# Editing a minibinder against ribonuclease VapC

A lone methionine lies among the nonpolar side chains of a helical site on ribonuclease VapC, the target here, with aspartates and a glutamate nearby. The structures are computed rather than measured, so every effect on binding is a prediction.

Target sequence: MIRYLIDTSAYVHLVTHPDDMVGWDAEIETGAIGISEATRTEILFSANGPADRDDIESDLSALFGLVRIPKDAWRWVENAQYKLTQKGRHRAAGPLDLLVCATAVHHGLTVLHRDNDFATVARVIKEVHQRDVRRIEED

Starting binder: DREDEIRTIEYLIAFLEFIKVILRRRIADVASSNDAQVARYRRQIAHSSRRIERLKAILKELERQ

Modelled complex:
């Protein structure tokens, strides 16, 4: 069952830090980490041609389950922006970051990131749950 | 610069080796009657192996300089 929704910042971190990737091996193997269309598209934007795009798609398919952006996501994003604005924090998270948050909240997932902006959002919007990818919890 | 390129390629190779480990572990857990899923995982492993070979060739050329 998917428990985490990975953001671009966490993905980039894990690709460049193999020791941290190994710390997530159980979650990746069991399919506990999902990826939204927004994050998938953002990662694929960086591809250097058709072959590189196919390679990246293969990697994402191997690592993550697809999580659909909910139909009402933009309404949630606008409301979230308003709440952040009320706290002087509207520039802490852009529309794509908030779309990831909306998707995670809708599906009851924790955002997995390497971007403190998600922690800032979660302080203001309590239904957002977030975890820094570098912080592997042990019980 | 060249040292940064080498390091980036080394990380990508390690990342692809990790994907292969994950896929092999999944194969070990697949029910014996699900040959199609095993075949899909094996194709993904072969794909990653080919990418690793290409990256190793690039790395060898950069280190020759």
């Amino acid at each position: 069952m998917i428990r985490y929704l990975i953001d671009t910042s966490a993905y980039v971190h894990l690709v460049t830090h193999p020791d941290d990737m190994v710390g997530w091996d159980a979650e990746i193997e069991t399919g506990a980490i999902g990826i939204s269309e927004a994050t998938r598209t953002e990662i694929l934007f960086s591809a250097n041609g058709p072959a590189d795009r196919d390679d990246i798609e293969s990697d994402l398919s191997a690592l993550f389950g697809l999580v659909r952006i909910p139909k009402d996501a933009w309404r949630w994003v606008e409301n979230a922006q308003y709440k952040l604005t009320q706290k002087g924090r509207h520039r802490a998270a852009g529309p794509l970051d908030l779309l990831v948050c909306a998707t995670a909240v809708h599906h009851g997932l924790t955002v997995l990131h390497r971007d403190n902006d998600f922690a800032t959002v979660a302080r203001v919007i309590k239904e957002v749950h977030q975890r820094d990818v570098r912080r592997i919890e042990e019980d | 610069d060249r040292e940064d390129e080498i390091r980036t390629i080394e990380y990508l190779i390690a990342f692809l080796e990790f994907i292969k480990v994950i896929l092999r572990r999944r194969i070990a857990d697949v029910a014996s009657s699900n040959d199609a899923q095993v075949a899909r995982y094996r194709r993904q492993i072969a794909h990653s192996s080919r990418r690793i070979e290409r990256l190793k060739a690039i790395l060898k050329e950069l280190e020759r300089q």

The binder's first helix lays Phe15, Phe18, Ile19 and Ile22 across the surface around that methionine, target Met21. Its second helix faces target Asp55 and Asp59. Each step edits the running best, initially the starting binder.

## Step 1

Prediction: Ile19Ala + Arg26Val + Gln44Ser + His47Asn in the binder greatly weakens binding to the target. Beforehand, Ile19 rests on target Asp59 and Leu63, Arg26 hydrogen-bonds to the target backbone at Ile28, Glu29 and Ala62, Gln44 grazes the surface, and His47 hydrogen-bonds to target Asp55. The variant cannot be placed reliably. Shorter side chains probably forfeit these contacts, but no single edit can be blamed.

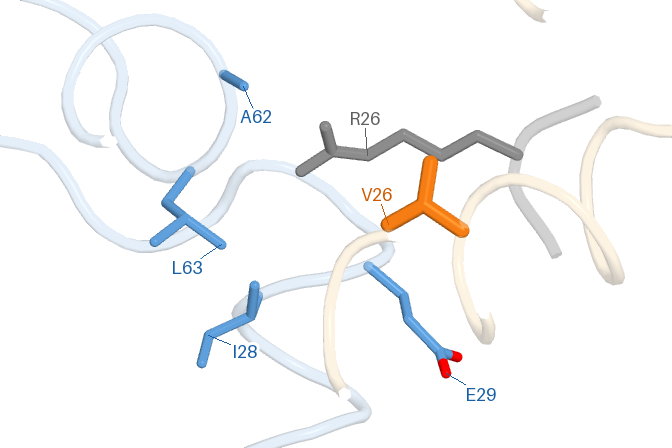
Arg26Val beside target Ile28, Glu29 and Ala62, with the old side chain gray, the new one orange and target residues blue. Here and below, any dashes link polar atoms that lie close in one sampled model; some don't hold up in repeat predictions, and the text doesn't count them.

## Step 2

By the model's reckoning, the Phe15Gln variant is a far weaker binder than the running best. The phenyl ring nestles against target Tyr11, Val15, Met21, Asp59 and Leu63, whereas glutamine yields no dependable bound arrangement. A polar amide likely suits this mostly greasy patch poorly.

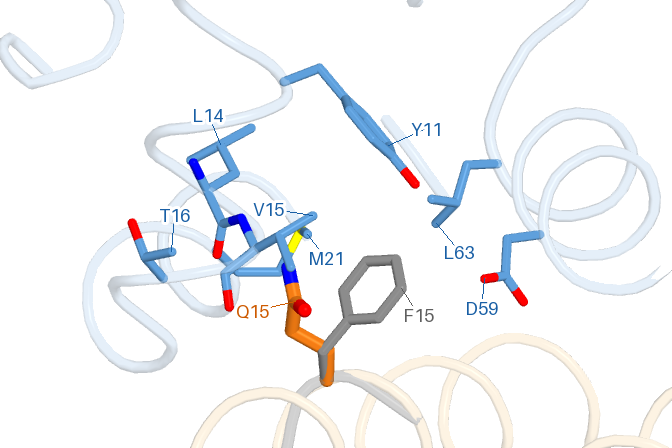
Phe15Gln, overlaid on the earlier pose, among target Tyr11, Val15, Met21 and Leu63.

## Step 3

The Tyr11Phe + Ala14Glu + Phe18Trp + Ile22Asp variant's predicted affinity is much lower than that of the running best. The original residues line the first helix, meeting the target from Thr16 to Glu29, and the variant's placement is uncertain. Binder Asp22 would put negative charge beside target Asp25 and Glu29, a plausible penalty that this step does not isolate.

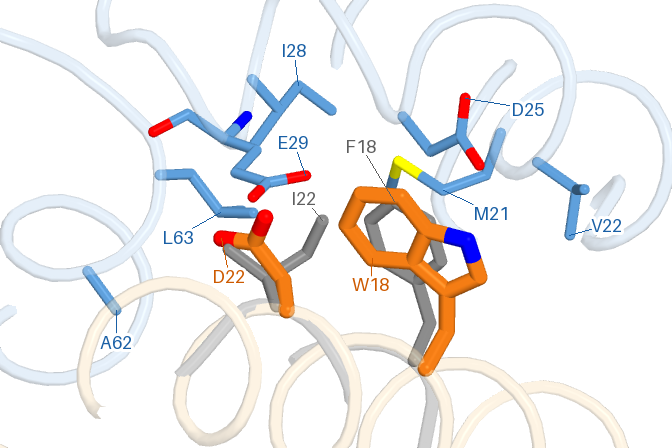
Phe18Trp and Ile22Asp, overlaid on the earlier pose, near target Met21, Asp25, Ile28 and Glu29.

## Step 4

As modelled, Tyr11Asn in the binder strengthens binding to the target. Tyrosine leans on target Thr16 and Pro18; asparagine keeps the proline contact and hydrogen-bonds to the Thr16 backbone, while binder Phe18 loses touch with target Val22. The new bond may account for the gain, at least in this sequence. The edit is carried forward.

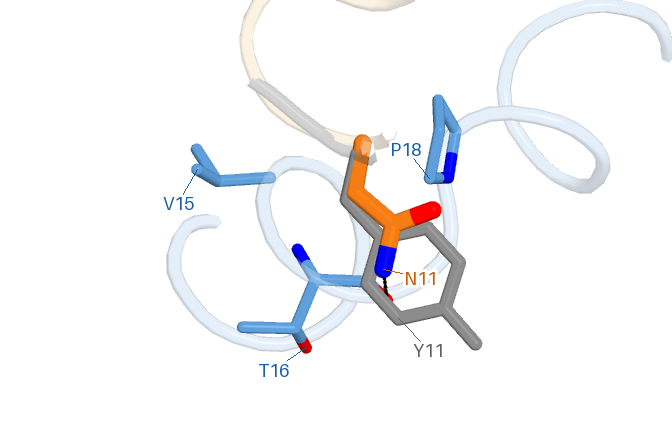
Tyr11Asn beside target Val15, Thr16 and Pro18.

## Step 5

The model rates Lys20Ile about as good a binder as the running best. Neither side chain at this first-helix position makes lasting contact with the target, which probably explains the indifference. Lys20 stays.

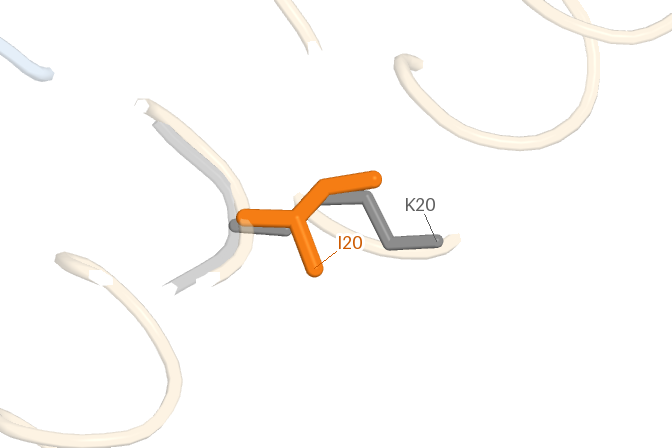
Lys20Ile, with no target residue close enough to draw.

## Step 6

With Ile22His, computed affinity falls far below that of the running best. Isoleucine sits against target Asp25, Ile28 and Glu29. Histidine leaves Asp25 and hydrogen-bonds to the backbone of target Ala62. Elsewhere, binder Arg26 loses its bond to the target's Glu29 backbone, and binder Arg54 its salt bridge to target Asp55. The ring seems to unsettle more than its new bond repays.

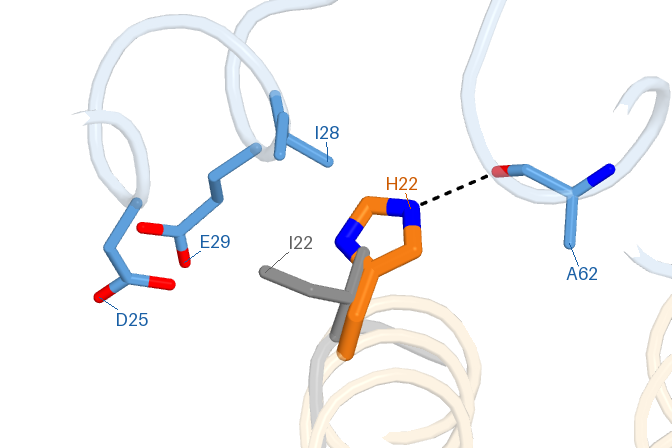
Ile22His among target Asp25, Ile28, Glu29 and Ala62.

## Step 7

Prediction: Phe18Asn in the binder strengthens binding. Phenylalanine covers target Met21, Asp25 and Ile28, while asparagine keeps Met21 and hydrogen-bonds to the backbone of target Pro18. Binder Phe15 now reaches target Leu14, although binder Arg25 loses its salt bridge to target Glu29. A smaller polar residue may let the helix seat better. The edit joins Tyr11Asn in the running best.

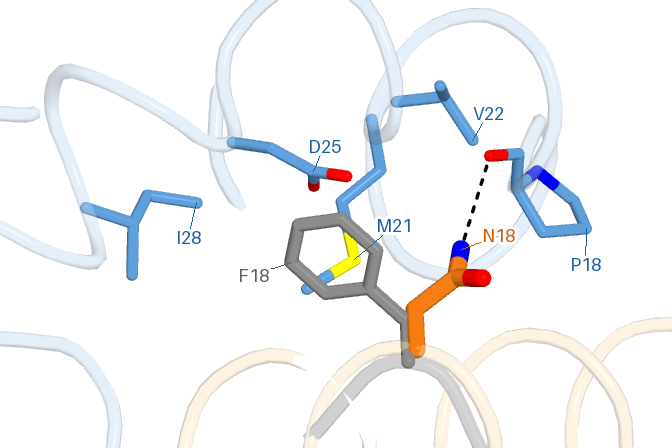
Phe18Asn near target Pro18, Met21, Asp25 and Ile28.

## Step 8

By the model's reckoning, Phe15Val + Leu16Phe + Leu23Val + Arg25Lys makes a far weaker binder than the running best. Valine at position 15 retains target Val15 and Met21 and picks up Pro18, but misses Tyr11, Leu14 and Leu63. Lysine at 25 lacks the salt bridge to target Asp25, and positions 16 and 23 remain peripheral. Binder Asn18 also trades target Pro18 and Met21 for Asp25. Losing the ring is a likely cause, given step 2, though the other edits may contribute.

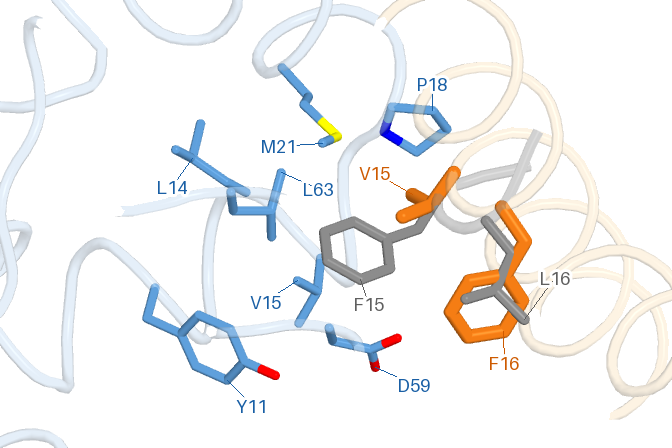
Phe15Val and Leu16Phe near target Tyr11, Leu14, Met21, Asp59 and Leu63.

## Step 9

The Ser48Thr variant's expected affinity is about the same as that of the running best. This second-helix position holds no steady contact with the target, with or without the extra methyl group. Ser48 is retained.

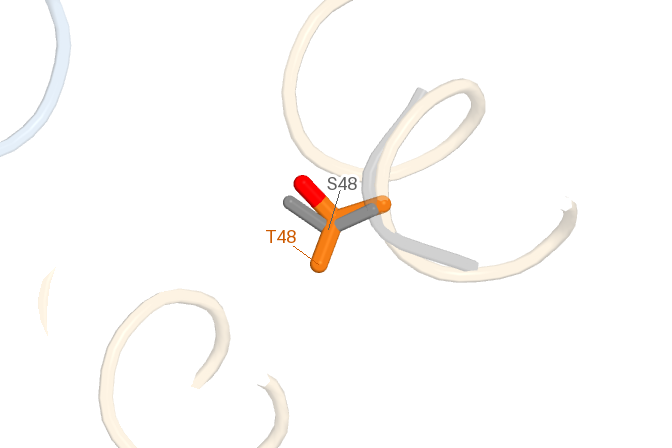
Ser48Thr, with no target residue within drawing range.

## Step 10

As computed, Arg51Lys in the binder leaves binding essentially as is. From the second helix, arginine forms salt bridges with target Asp55 and Asp59. Lysine still lies along Asp55 but pairs only with Asp59, which apparently suffices. The edit is not adopted here.

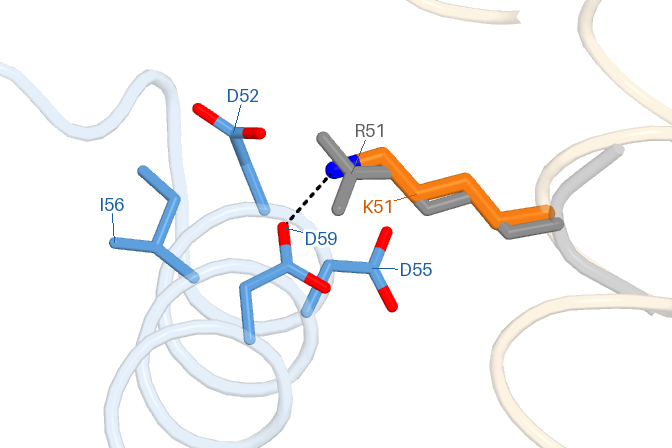
Arg51Lys facing target Asp55 and Asp59.

## Step 11

In the model, Ala14Thr binds about as well as the running best. Both side chains touch target Pro18, suggesting room for a slightly larger residue, although binder Ile22 slips off target Asp25. Ala14 stays.

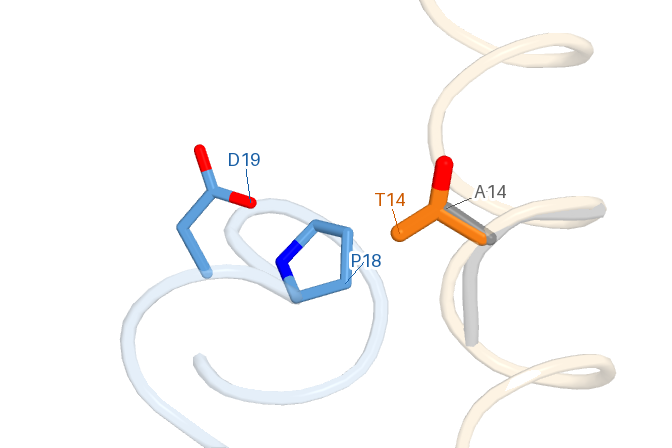
Ala14Thr beside target Pro18 and Asp19.

## Step 12

For Glu5Gln + Leu16Ser + Asp29Lys + Arg51Lys, predicted affinity is higher than that of the running best. Binder Asp29 sits near the like charge of target Glu29, and lysine turns that encounter into a salt bridge. Position 5 stays clear of the target, position 16 gives up a glancing contact with target Asp59, and Lys51 behaves as in step 10. Binder His47 gains contact with target Asp54. The charge reversal is the most plausible explanation, but it is not tested alone. All four edits are carried forward.

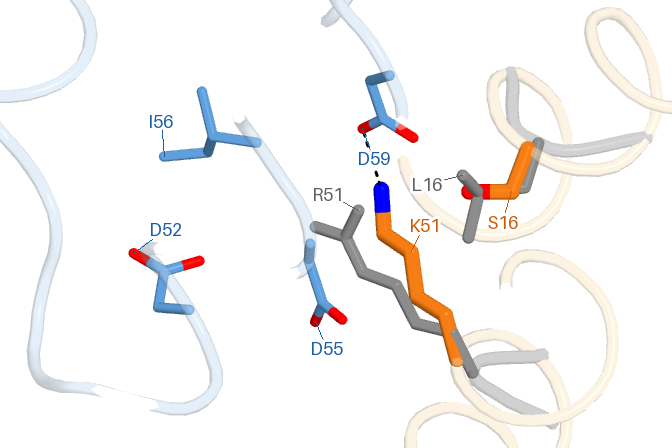
Arg51Lys and Leu16Ser near target Asp55 and Asp59.

## Step 13

Prediction: Ile19Phe in the binder sharply weakens binding. Phenylalanine keeps isoleucine's contacts with target Asp59 and Leu63 and adds Ala62. However, binder Phe15, a helical turn away, loses target Tyr11, Asp59 and Leu63. The new ring appears to crowd its neighbour out of place.

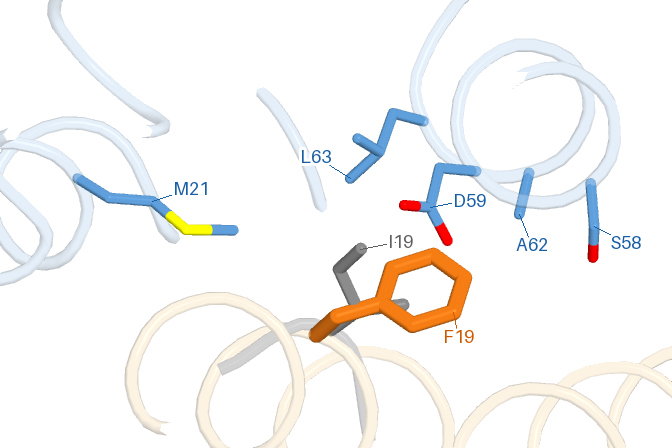
Ile19Phe against target Asp59, Ala62 and Leu63.

## Step 14

By the model's reckoning, Asn11Tyr is about as good a binder as the running best. The restored tyrosine rests on target Thr16 and Pro18 without the backbone hydrogen bond. Asparagine's advantage in step 4 may therefore depend on the surrounding sequence; the contacts do not explain the difference. Asn11 remains.

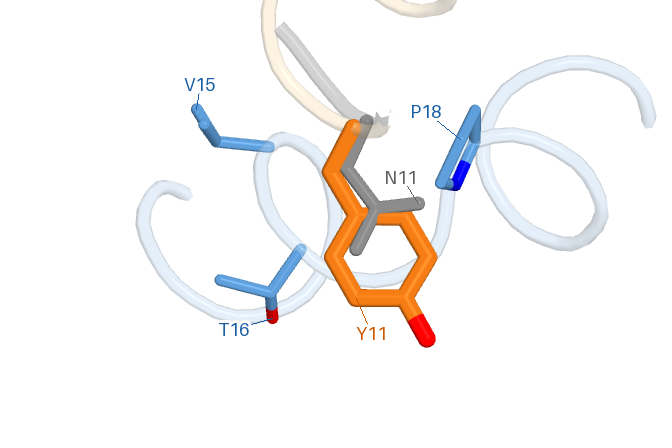
Asn11Tyr beside target Val15, Thr16 and Pro18.

## Step 15

The Asn18Ser variant's computed affinity roughly matches that of the running best. Serine still touches target Met21 but drops the bond to the Pro18 backbone, and binder Ile22 loses target Asp25. This suggests that step 7 owes more to replacing the bulky ring than to that hydrogen bond. Asn18 stays.

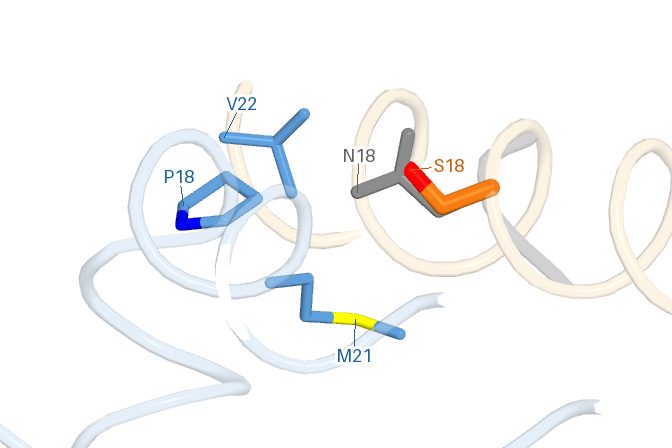
Asn18Ser near target Pro18, Met21 and Val22.

## Step 16

As modelled, Lys51Val in the binder weakens binding. Valine still touches target Asp55 but cannot form the salt bridge to Asp59, and binder His47 loses target Asp54. Since arginine and lysine perform alike, a long, positively charged side chain seems to be what counts here.

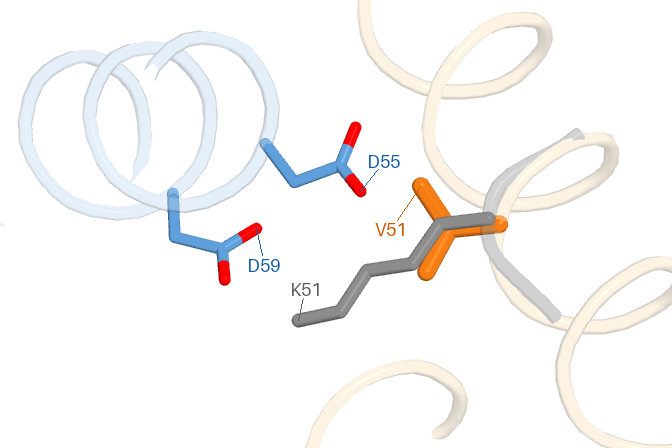
Lys51Val facing target Asp55 and Asp59.

## Step 17

The model puts Val21Gly about level with the running best as a binder. Neither residue steadily engages the target, though binder Arg25 regains its salt bridge to target Glu29. Glycine usually destabilizes helices, but no net cost shows here. Val21 is kept.

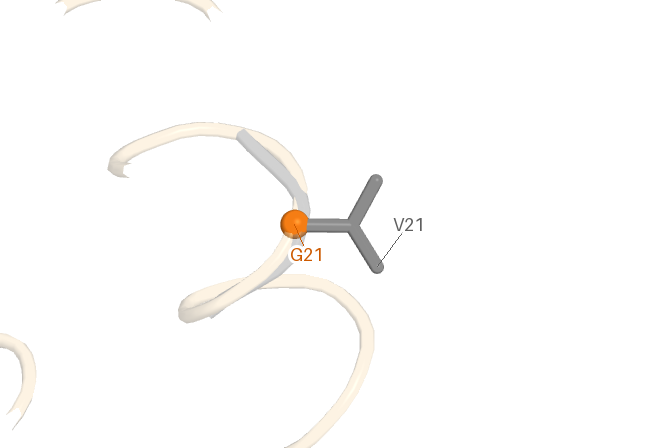
Val21Gly, with no target residue near enough to show.

## The overall best design

The design from step 12 finishes best and is predicted to bind far better than the start. It carries Glu5Gln + Tyr11Asn + Leu16Ser + Phe18Asn + Asp29Lys + Arg51Lys.

Final binder: DREDQIRTIENLIAFSENIKVILRRRIAKVASSNDAQVARYRRQIAHSSRKIERLKAILKELERQ

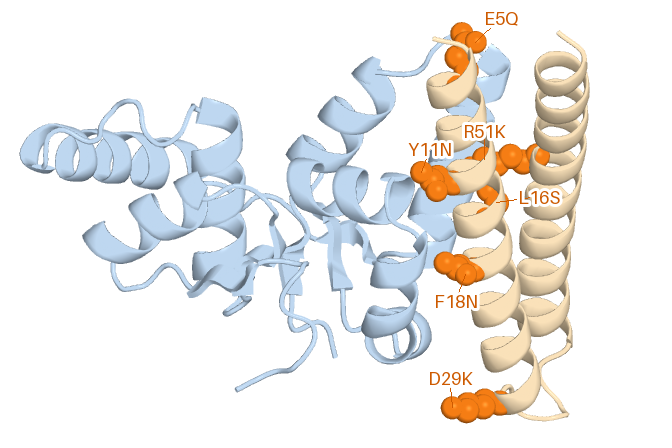
The final complex, with the target pale blue, the binder pale orange and side chains that differ from the start as orange spheres.

## What this target wants

The predictions favor a closely fitted nonpolar centre: binder Phe15 on the patch formed by target Tyr11, Leu14, Val15, Met21 and Leu63, supported by isoleucines at binder positions 19 and 22. A small polar residue, asparagine or serine, suits position 18. Position 14 accepts alanine or threonine, and the preference for asparagine at 11 appears to depend on context.

Around that centre, they favor positive charge facing the target's acids: binder Arg25 at Asp25, Arg54 at Asp55, lysine or arginine 51 at Asp59, and probably Lys29 at Glu29. Binder Arg26 and His47 supply hydrogen bonds that look worth keeping, though neither is edited alone. The modelled results argue against a small or polar residue at 15, an aromatic ring at 19, histidine at 22, loss of the positive charge at 51 and, less certainly, acidic side chains opposite the target's own.